The target is a DUF3558 family protein from Rhodococcus gannanensis, possibly a single domain of it, and the binder is a 67-residue minibinder.

Target sequence: MVAGFVFTSVLLVGCGTETVSGEAVGAPESASAGSGPFDGCVGIPDEALAAAGLDPTKKAPDEESGTLGWTICTVEGDGVYLMIAGTDMTLDGVRADSLTIDHRDVEVAGRLAVQHRRLYDTVEESCILAFGSAQGVTMLRLDAKLSNSDPGDLCLSLSDRAVGLVPYLPS

Starting binder sequence: MKLRKIRTKGPAEVLLDEETGIIYIYYLQKEYKAYLDDDGKIYPEEDTDLPEETFKKSAEKVLEALK

The target's site spans strands, loops and a helical stretch. It includes a largely hydrophobic patch (Leu68, Trp70, Ile72) near an acidic run (Asp62, Glu63, Glu64), and a mixed surface where Leu99 and Tyr120 lie among charged residues such as Arg118, Glu125 and Arg141.

The structures and the effects of mutations are all inferred from computer predictions, not measured. Each step mutates the baseline, meaning the best design so far, and is compared with it.

## Step 1: Leu3Val and Tyr27Ile

Leu3Val in the binder's first strand and Tyr27Ile in its third leave predicted binding about the same. Val3 loses the leucine's contact with the target's Tyr120. Ile27 packs against the target's Leu68 and Trp70 but, lacking a hydroxyl, gives up hydrogen bonds to Asp62 and the Ser65 backbone. New salt bridges elsewhere may offset these losses. The starting design remains the baseline.

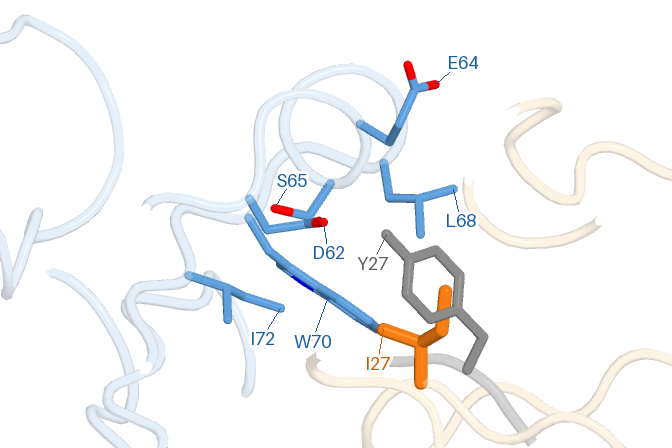
Tyr27Ile near the target's Asp62, Ser65, Leu68 and Trp70, with the old side chain gray, the new one orange and target residues blue. These views use one predicted model apiece and draw its polar contacts as dashes; the text follows the consensus of the predictions, so the two can differ.

## Step 2: Leu15Glu and Leu28Phe

With Leu15Glu in the second strand and Leu28Phe in a loop, the design is a poorer predicted binder. Leu15 originally rests on the target's Tyr120, and Leu28 on Ser65, Leu68, Trp70 and Ile72. The variant cannot be placed reliably, so its contacts are unknown. A charge may suit the first spot poorly, or a ring may crowd the second. Both mutations are dropped.

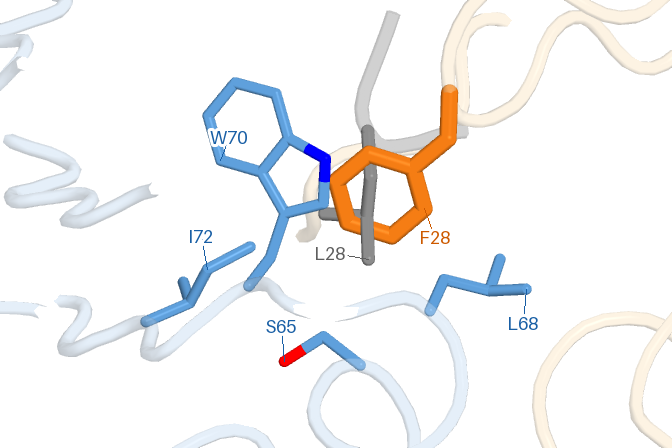
Leu28Phe beside the target's Ser65, Leu68, Trp70 and Ile72.

## Step 3: Gln29His and Glu53Lys

Combining Gln29His in that same loop with Glu53Lys in the binder's helix makes little predicted difference. His29 keeps the packing against the target's Trp70, Met89 and Met139 and adds a hydrogen bond to Asp97. Lys53 forms a salt bridge with the target's Glu63 and a backbone hydrogen bond to Glu64. These contacts look favorable but do not explain the flat result, and the baseline stands.

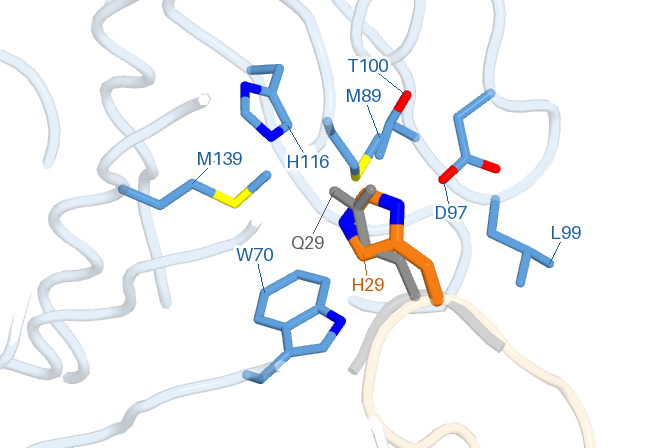
Gln29His among the target's Trp70, Met89, Asp97 and Met139.

## Step 4: Arg7Phe and Tyr32Met

Arg7Phe, in the loop after the first strand, and Tyr32Met, in the fourth strand, together bring a predicted loss. In the baseline, Arg7 lies against the target's Leu146, while Tyr32 only grazes Leu68. The variant has no dependable binding arrangement, so contacts cannot show which mutation is responsible. Neither is kept.

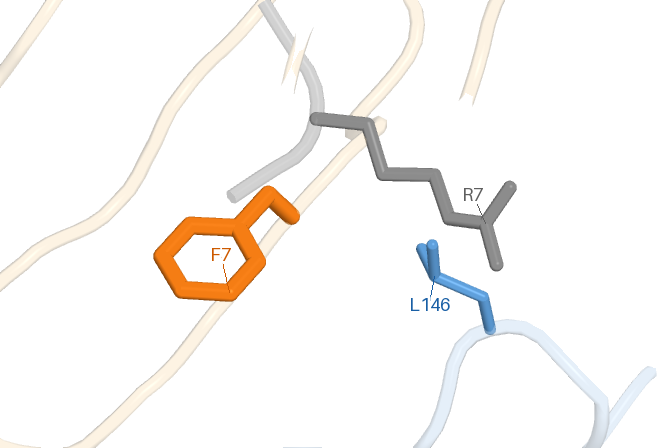
Arg7Phe next to the target's Leu146.

## Step 5: Arg7Leu and Pro11Leu

The pair Arg7Leu and Pro11Leu, both in the binder's first loop, scores below the baseline. The original residues touch the target's Leu146 and Asp62, respectively, and the variant's position on the target is uncertain. Leucine removes a charge at one site and proline's backbone constraint at the other, either of which might unsettle the loop. The pair is discarded.

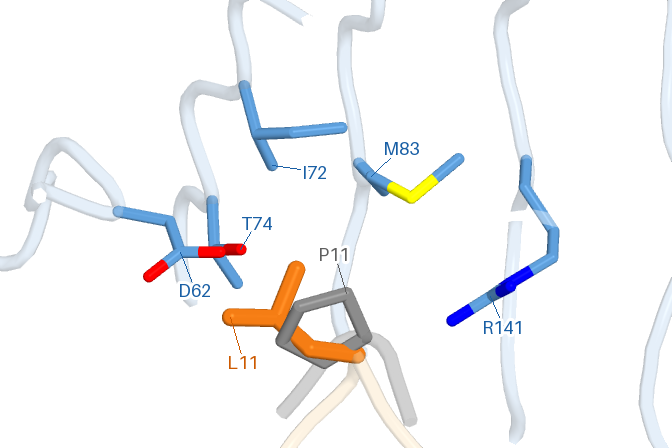
Pro11Leu with the target's Asp62, Ile72 and Arg141.

## Step 6: Lys5Tyr

Lys5Tyr, in the first strand, leaves the modelled interaction essentially unchanged. The lysine pairs with the target's Glu125 but also sits near the like-charged Arg118. Tyrosine gives up both attraction and repulsion and packs on the target's Tyr120, while the binder's Arg7 takes over the bridge to Glu125. This looks like an even trade, and Lys5 stays.

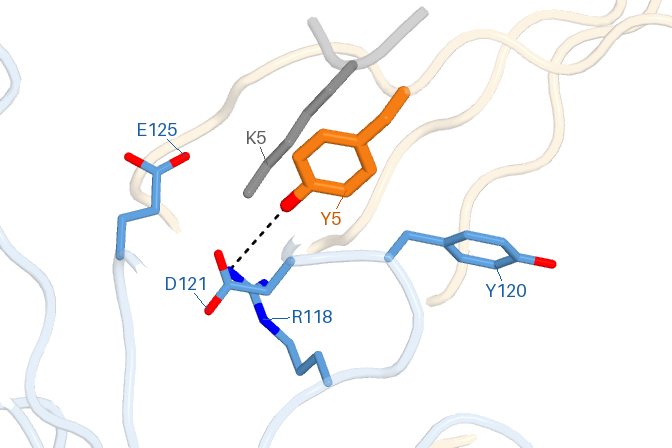
Lys5Tyr near the target's Arg118, Tyr120 and Glu125.

## Step 7: Tyr26Thr

After Tyr26Thr in the third strand, the design scores level with the baseline. The tyrosine packs against the target's Leu99 and Tyr120, whereas the small threonine just brushes Leu99. Meanwhile, binder residues 52 to 54 gain backbone hydrogen bonds to the target's Glu64, perhaps compensating. The ring appears dispensable in this design, but the mutation is not adopted.

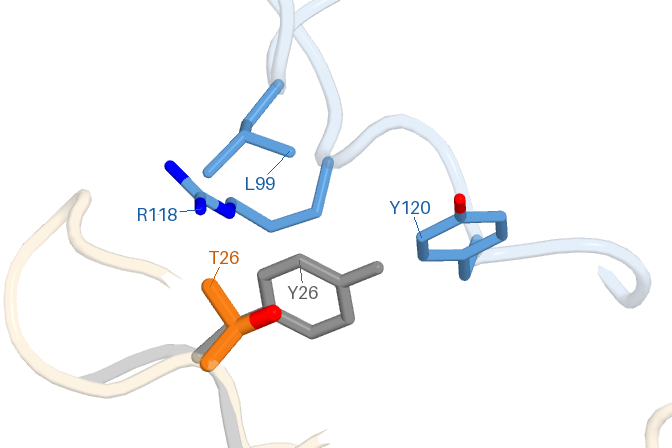
Tyr26Thr facing the target's Leu99, Arg118 and Tyr120.

## Step 8: Pro11Trp and Glu13Tyr

Pro11Trp in the first loop and Glu13Tyr in the second strand yield neither a predicted gain nor a loss. Despite its size, Trp11 hardly reaches the target's Asp62, which the proline touches. Tyr13 exchanges the glutamate's salt bridge with the target's Arg118 for packing against Tyr120. The added bulk seems to buy nothing overall, so the baseline holds.

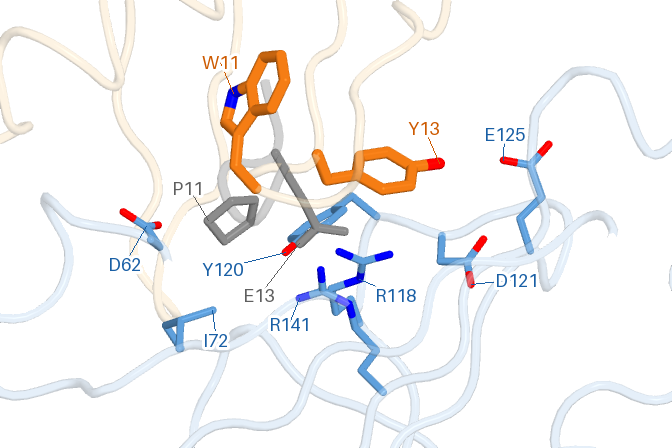
Glu13Tyr and Pro11Trp with the target's Asp62, Arg118 and Tyr120.

## Step 9: Glu13Phe and Pro51Arg

Predicted binding is weaker with Glu13Phe and Pro51Arg. The baseline's Glu13 pairs with the target's Arg118, and Pro51, just before the binder's helix, sits against Glu64 and Leu68. No reliable complex emerges for the variant. Step 8 tolerates an aromatic residue at position 13, which casts some suspicion on Arg51, but phenylalanine is not tyrosine and neither mutation is tested alone. Both are set aside.

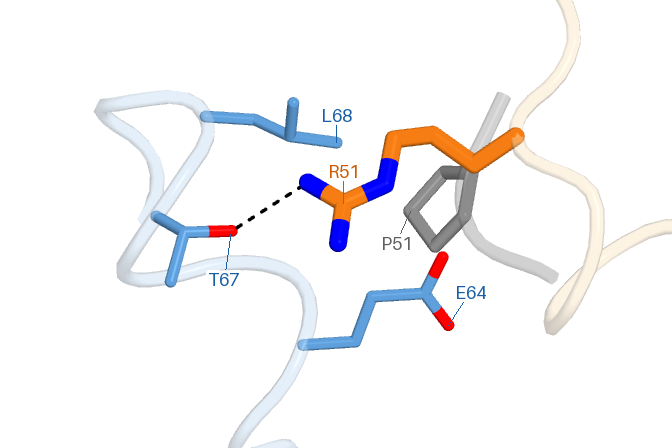
Pro51Arg beside the target's Glu64, Thr67 and Leu68.

## Step 10: Lys5Asp and Arg7Phe

Lys5Asp with Arg7Phe is about as good a predicted binder as the baseline. Neither new residue holds a steady contact, so their links to the target's Glu125 and Leu146 disappear. The binder's Lys9 pairs with Glu125 instead, possibly covering the loss. Phe7 is tolerated here, so it need not be the cause of the loss in step 4. The baseline is unchanged.

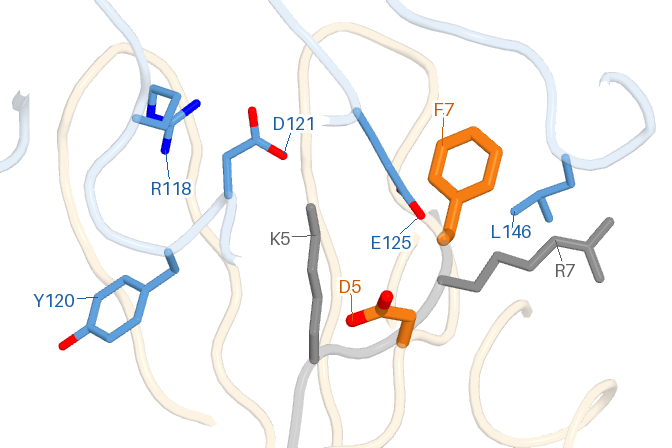
Lys5Asp and Arg7Phe near the target's Arg118, Glu125 and Leu146.

## Step 11: Leu15Trp

Leu15Trp, in the second strand, produces a predicted gain. Leucine reaches only the target's Tyr120, whereas tryptophan spreads across Arg118, Tyr120 and Asp121. Its broad ring probably suits this surface because it can lie against both aromatic and long charged side chains. Nearby, the binder's Lys5 switches from the target's Glu125 to Asp143, and Arg7 engages Glu125 and the Lys145 backbone. As the only mutation, Trp15 earns the credit and enters the new baseline.

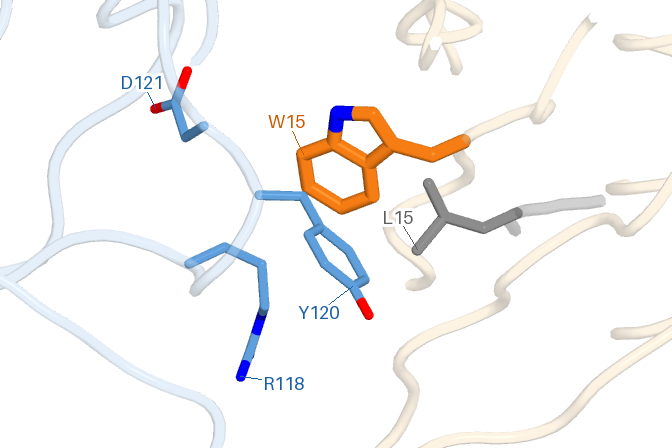
Leu15Trp against the target's Arg118, Tyr120 and Asp121.

## Step 12: Tyr26Asp and Glu53Lys

The modelled interaction gets weaker when Tyr26Asp joins Glu53Lys. Asp26 forms a salt bridge with the target's Arg118 but surrenders the ring's packing on Leu99, Arg118 and Tyr120. Lys53 adds a backbone hydrogen bond to the target's Glu64, while the binder's Lys5 and Arg7 lose their salt bridges. Since threonine is tolerated at position 26 in step 7, the trouble may be a charge beside Leu99 more than a missing ring, though the baseline differs and the mutations are not separated. Neither is carried forward.

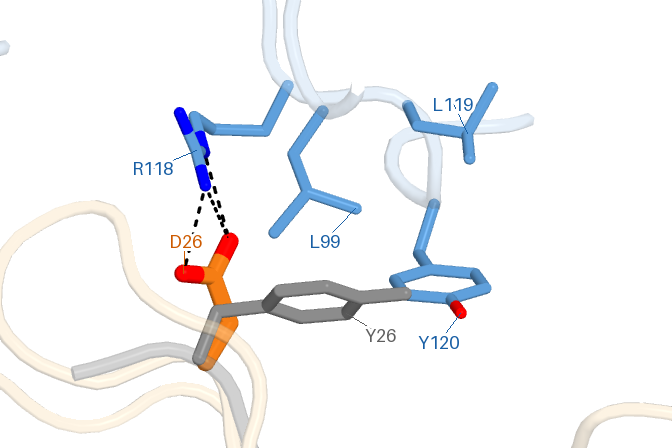
Tyr26Asp near the target's Leu99, Arg118 and Tyr120.

## Step 13: Glu13Asp and Trp15Leu

Glu13Asp and Trp15Leu, both in the second strand, score below the baseline. Glu13 by now bridges the target's Arg118 and Arg141, while the shorter aspartate reaches only Arg118. Leu15 shrinks back to touching Tyr120 alone. Undoing step 11 could account for the loss, so the cost of Asp13 is unclear. Glu13 and Trp15 remain.

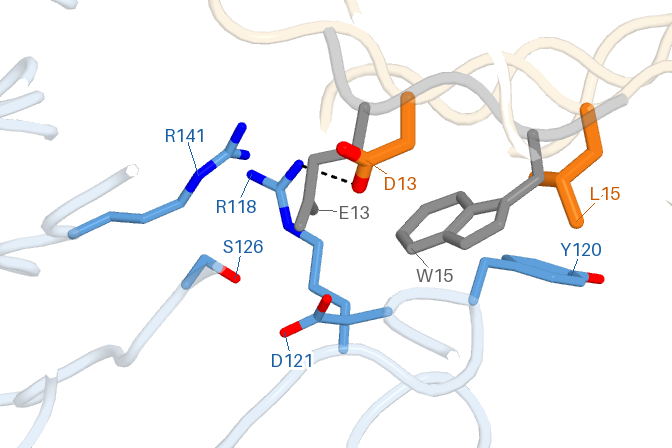
Glu13Asp and Trp15Leu with the target's Arg118, Tyr120, Asp121 and Arg141.

## Step 14: Arg7Gln and Pro11Ala

With Arg7Gln and Pro11Ala in the first loop, predicted binding is stronger. Gln7 gives up the salt bridge to the target's Glu125, but nestles against Tyr81, Lys145 and Leu146 and hydrogen-bonds to the Leu146 backbone. Ala11 loses the target's Asp62 while keeping the packing on Ile72 and a backbone hydrogen bond to Arg141. A neutral polar side chain may fit better beside Lys145, and alanine may let the loop settle. The credit cannot be divided, and both join the baseline.

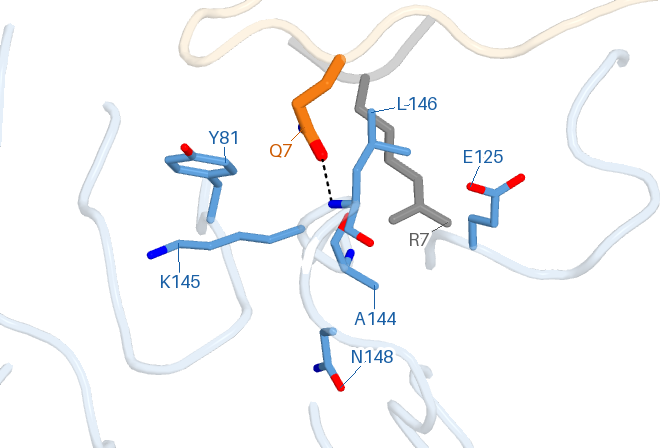
Arg7Gln beside the target's Tyr81, Glu125, Lys145 and Leu146.

## Step 15: Tyr26Phe and Glu53Lys

Tyr26Phe together with Glu53Lys makes a better predicted binder. Phe26, without the hydroxyl, keeps the target's Leu99 and Arg118 and regains Tyr120, which the current baseline's tyrosine misses. Lys53 replaces a negative charge beside the target's acidic run, pairing with Glu63, and both it and the binder's Thr54 hydrogen-bond to Glu64. Because Lys53 brings no gain with its partners in steps 3 and 12, the benefit may depend on Phe26 or on the mutations adopted since. Both are kept.

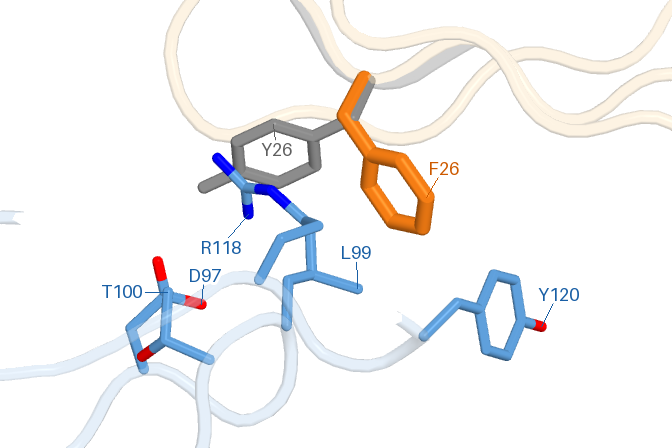
Tyr26Phe against the target's Leu99, Arg118 and Tyr120.

## Step 16: Gln7Arg and Gln29Asn

The loop mutations Gln7Arg and Gln29Asn lead to a predicted loss. The restored arginine finds no lasting contact, forfeiting glutamine's hold on the target's Tyr81, Lys145 and Leu146. Asn29 touches the target's Trp70 just as Gln29 does. The contacts therefore point toward position 7, without isolating it, and the baseline stays.

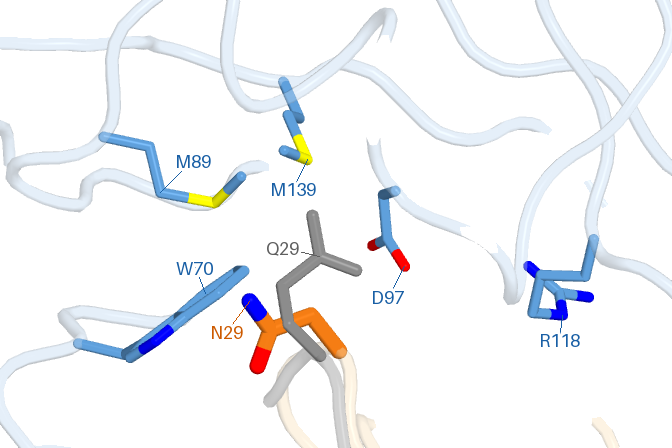
Gln29Asn near the target's Trp70, Met89 and Met139.

## What the predictions favor

The best design comes from step 15 and carries Arg7Gln, Pro11Ala, Leu15Trp, Tyr26Phe and Glu53Lys. It scores far above the start, with a confidently predicted interface.

Final binder sequence: MKLRKIQTKGAAEVWLDEETGIIYIFYLQKEYKAYLDDDGKIYPEEDTDLPEKTFKKSAEKVLEALK

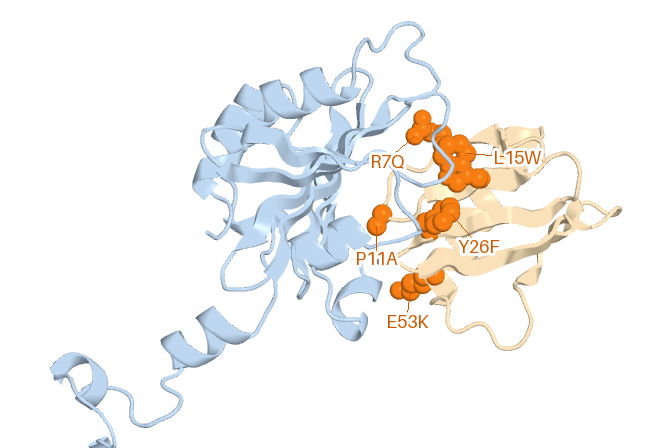
The whole final complex, with the target pale blue, the binder pale orange and side chains that differ from the start as orange spheres.

The predictions favor aromatic cover for the target's Tyr120 and its neighbors. Tryptophan at binder position 15 has the clearest support, joined by phenylalanine at 26 against Leu99. In the first loop, they favor neutral, polar Gln7 by the target's Lys145 and Leu146, paired with small Ala11 by Ile72.

Charged residues in the best design meet opposite charges: the binder's Glu13 reaches the target's Arg118 and Arg141, Lys5 meets Asp143, and Lys53 meets Glu63, although positions 5 and 13 tolerate some substitutions. The binder's Tyr27, Leu28, Gln29 and Pro51 supply polar and hydrophobic contacts along the target's surface from Asp62 to Trp70.

The clearest things to avoid are shrinking Trp15 and returning to Arg7. Acidic residues at binder positions 15 and 26, bulk at 28 and arginine at 51 also warrant caution, though every one of these warnings comes from paired mutations. An added salt bridge or a larger side chain does not by itself guarantee stronger predicted binding.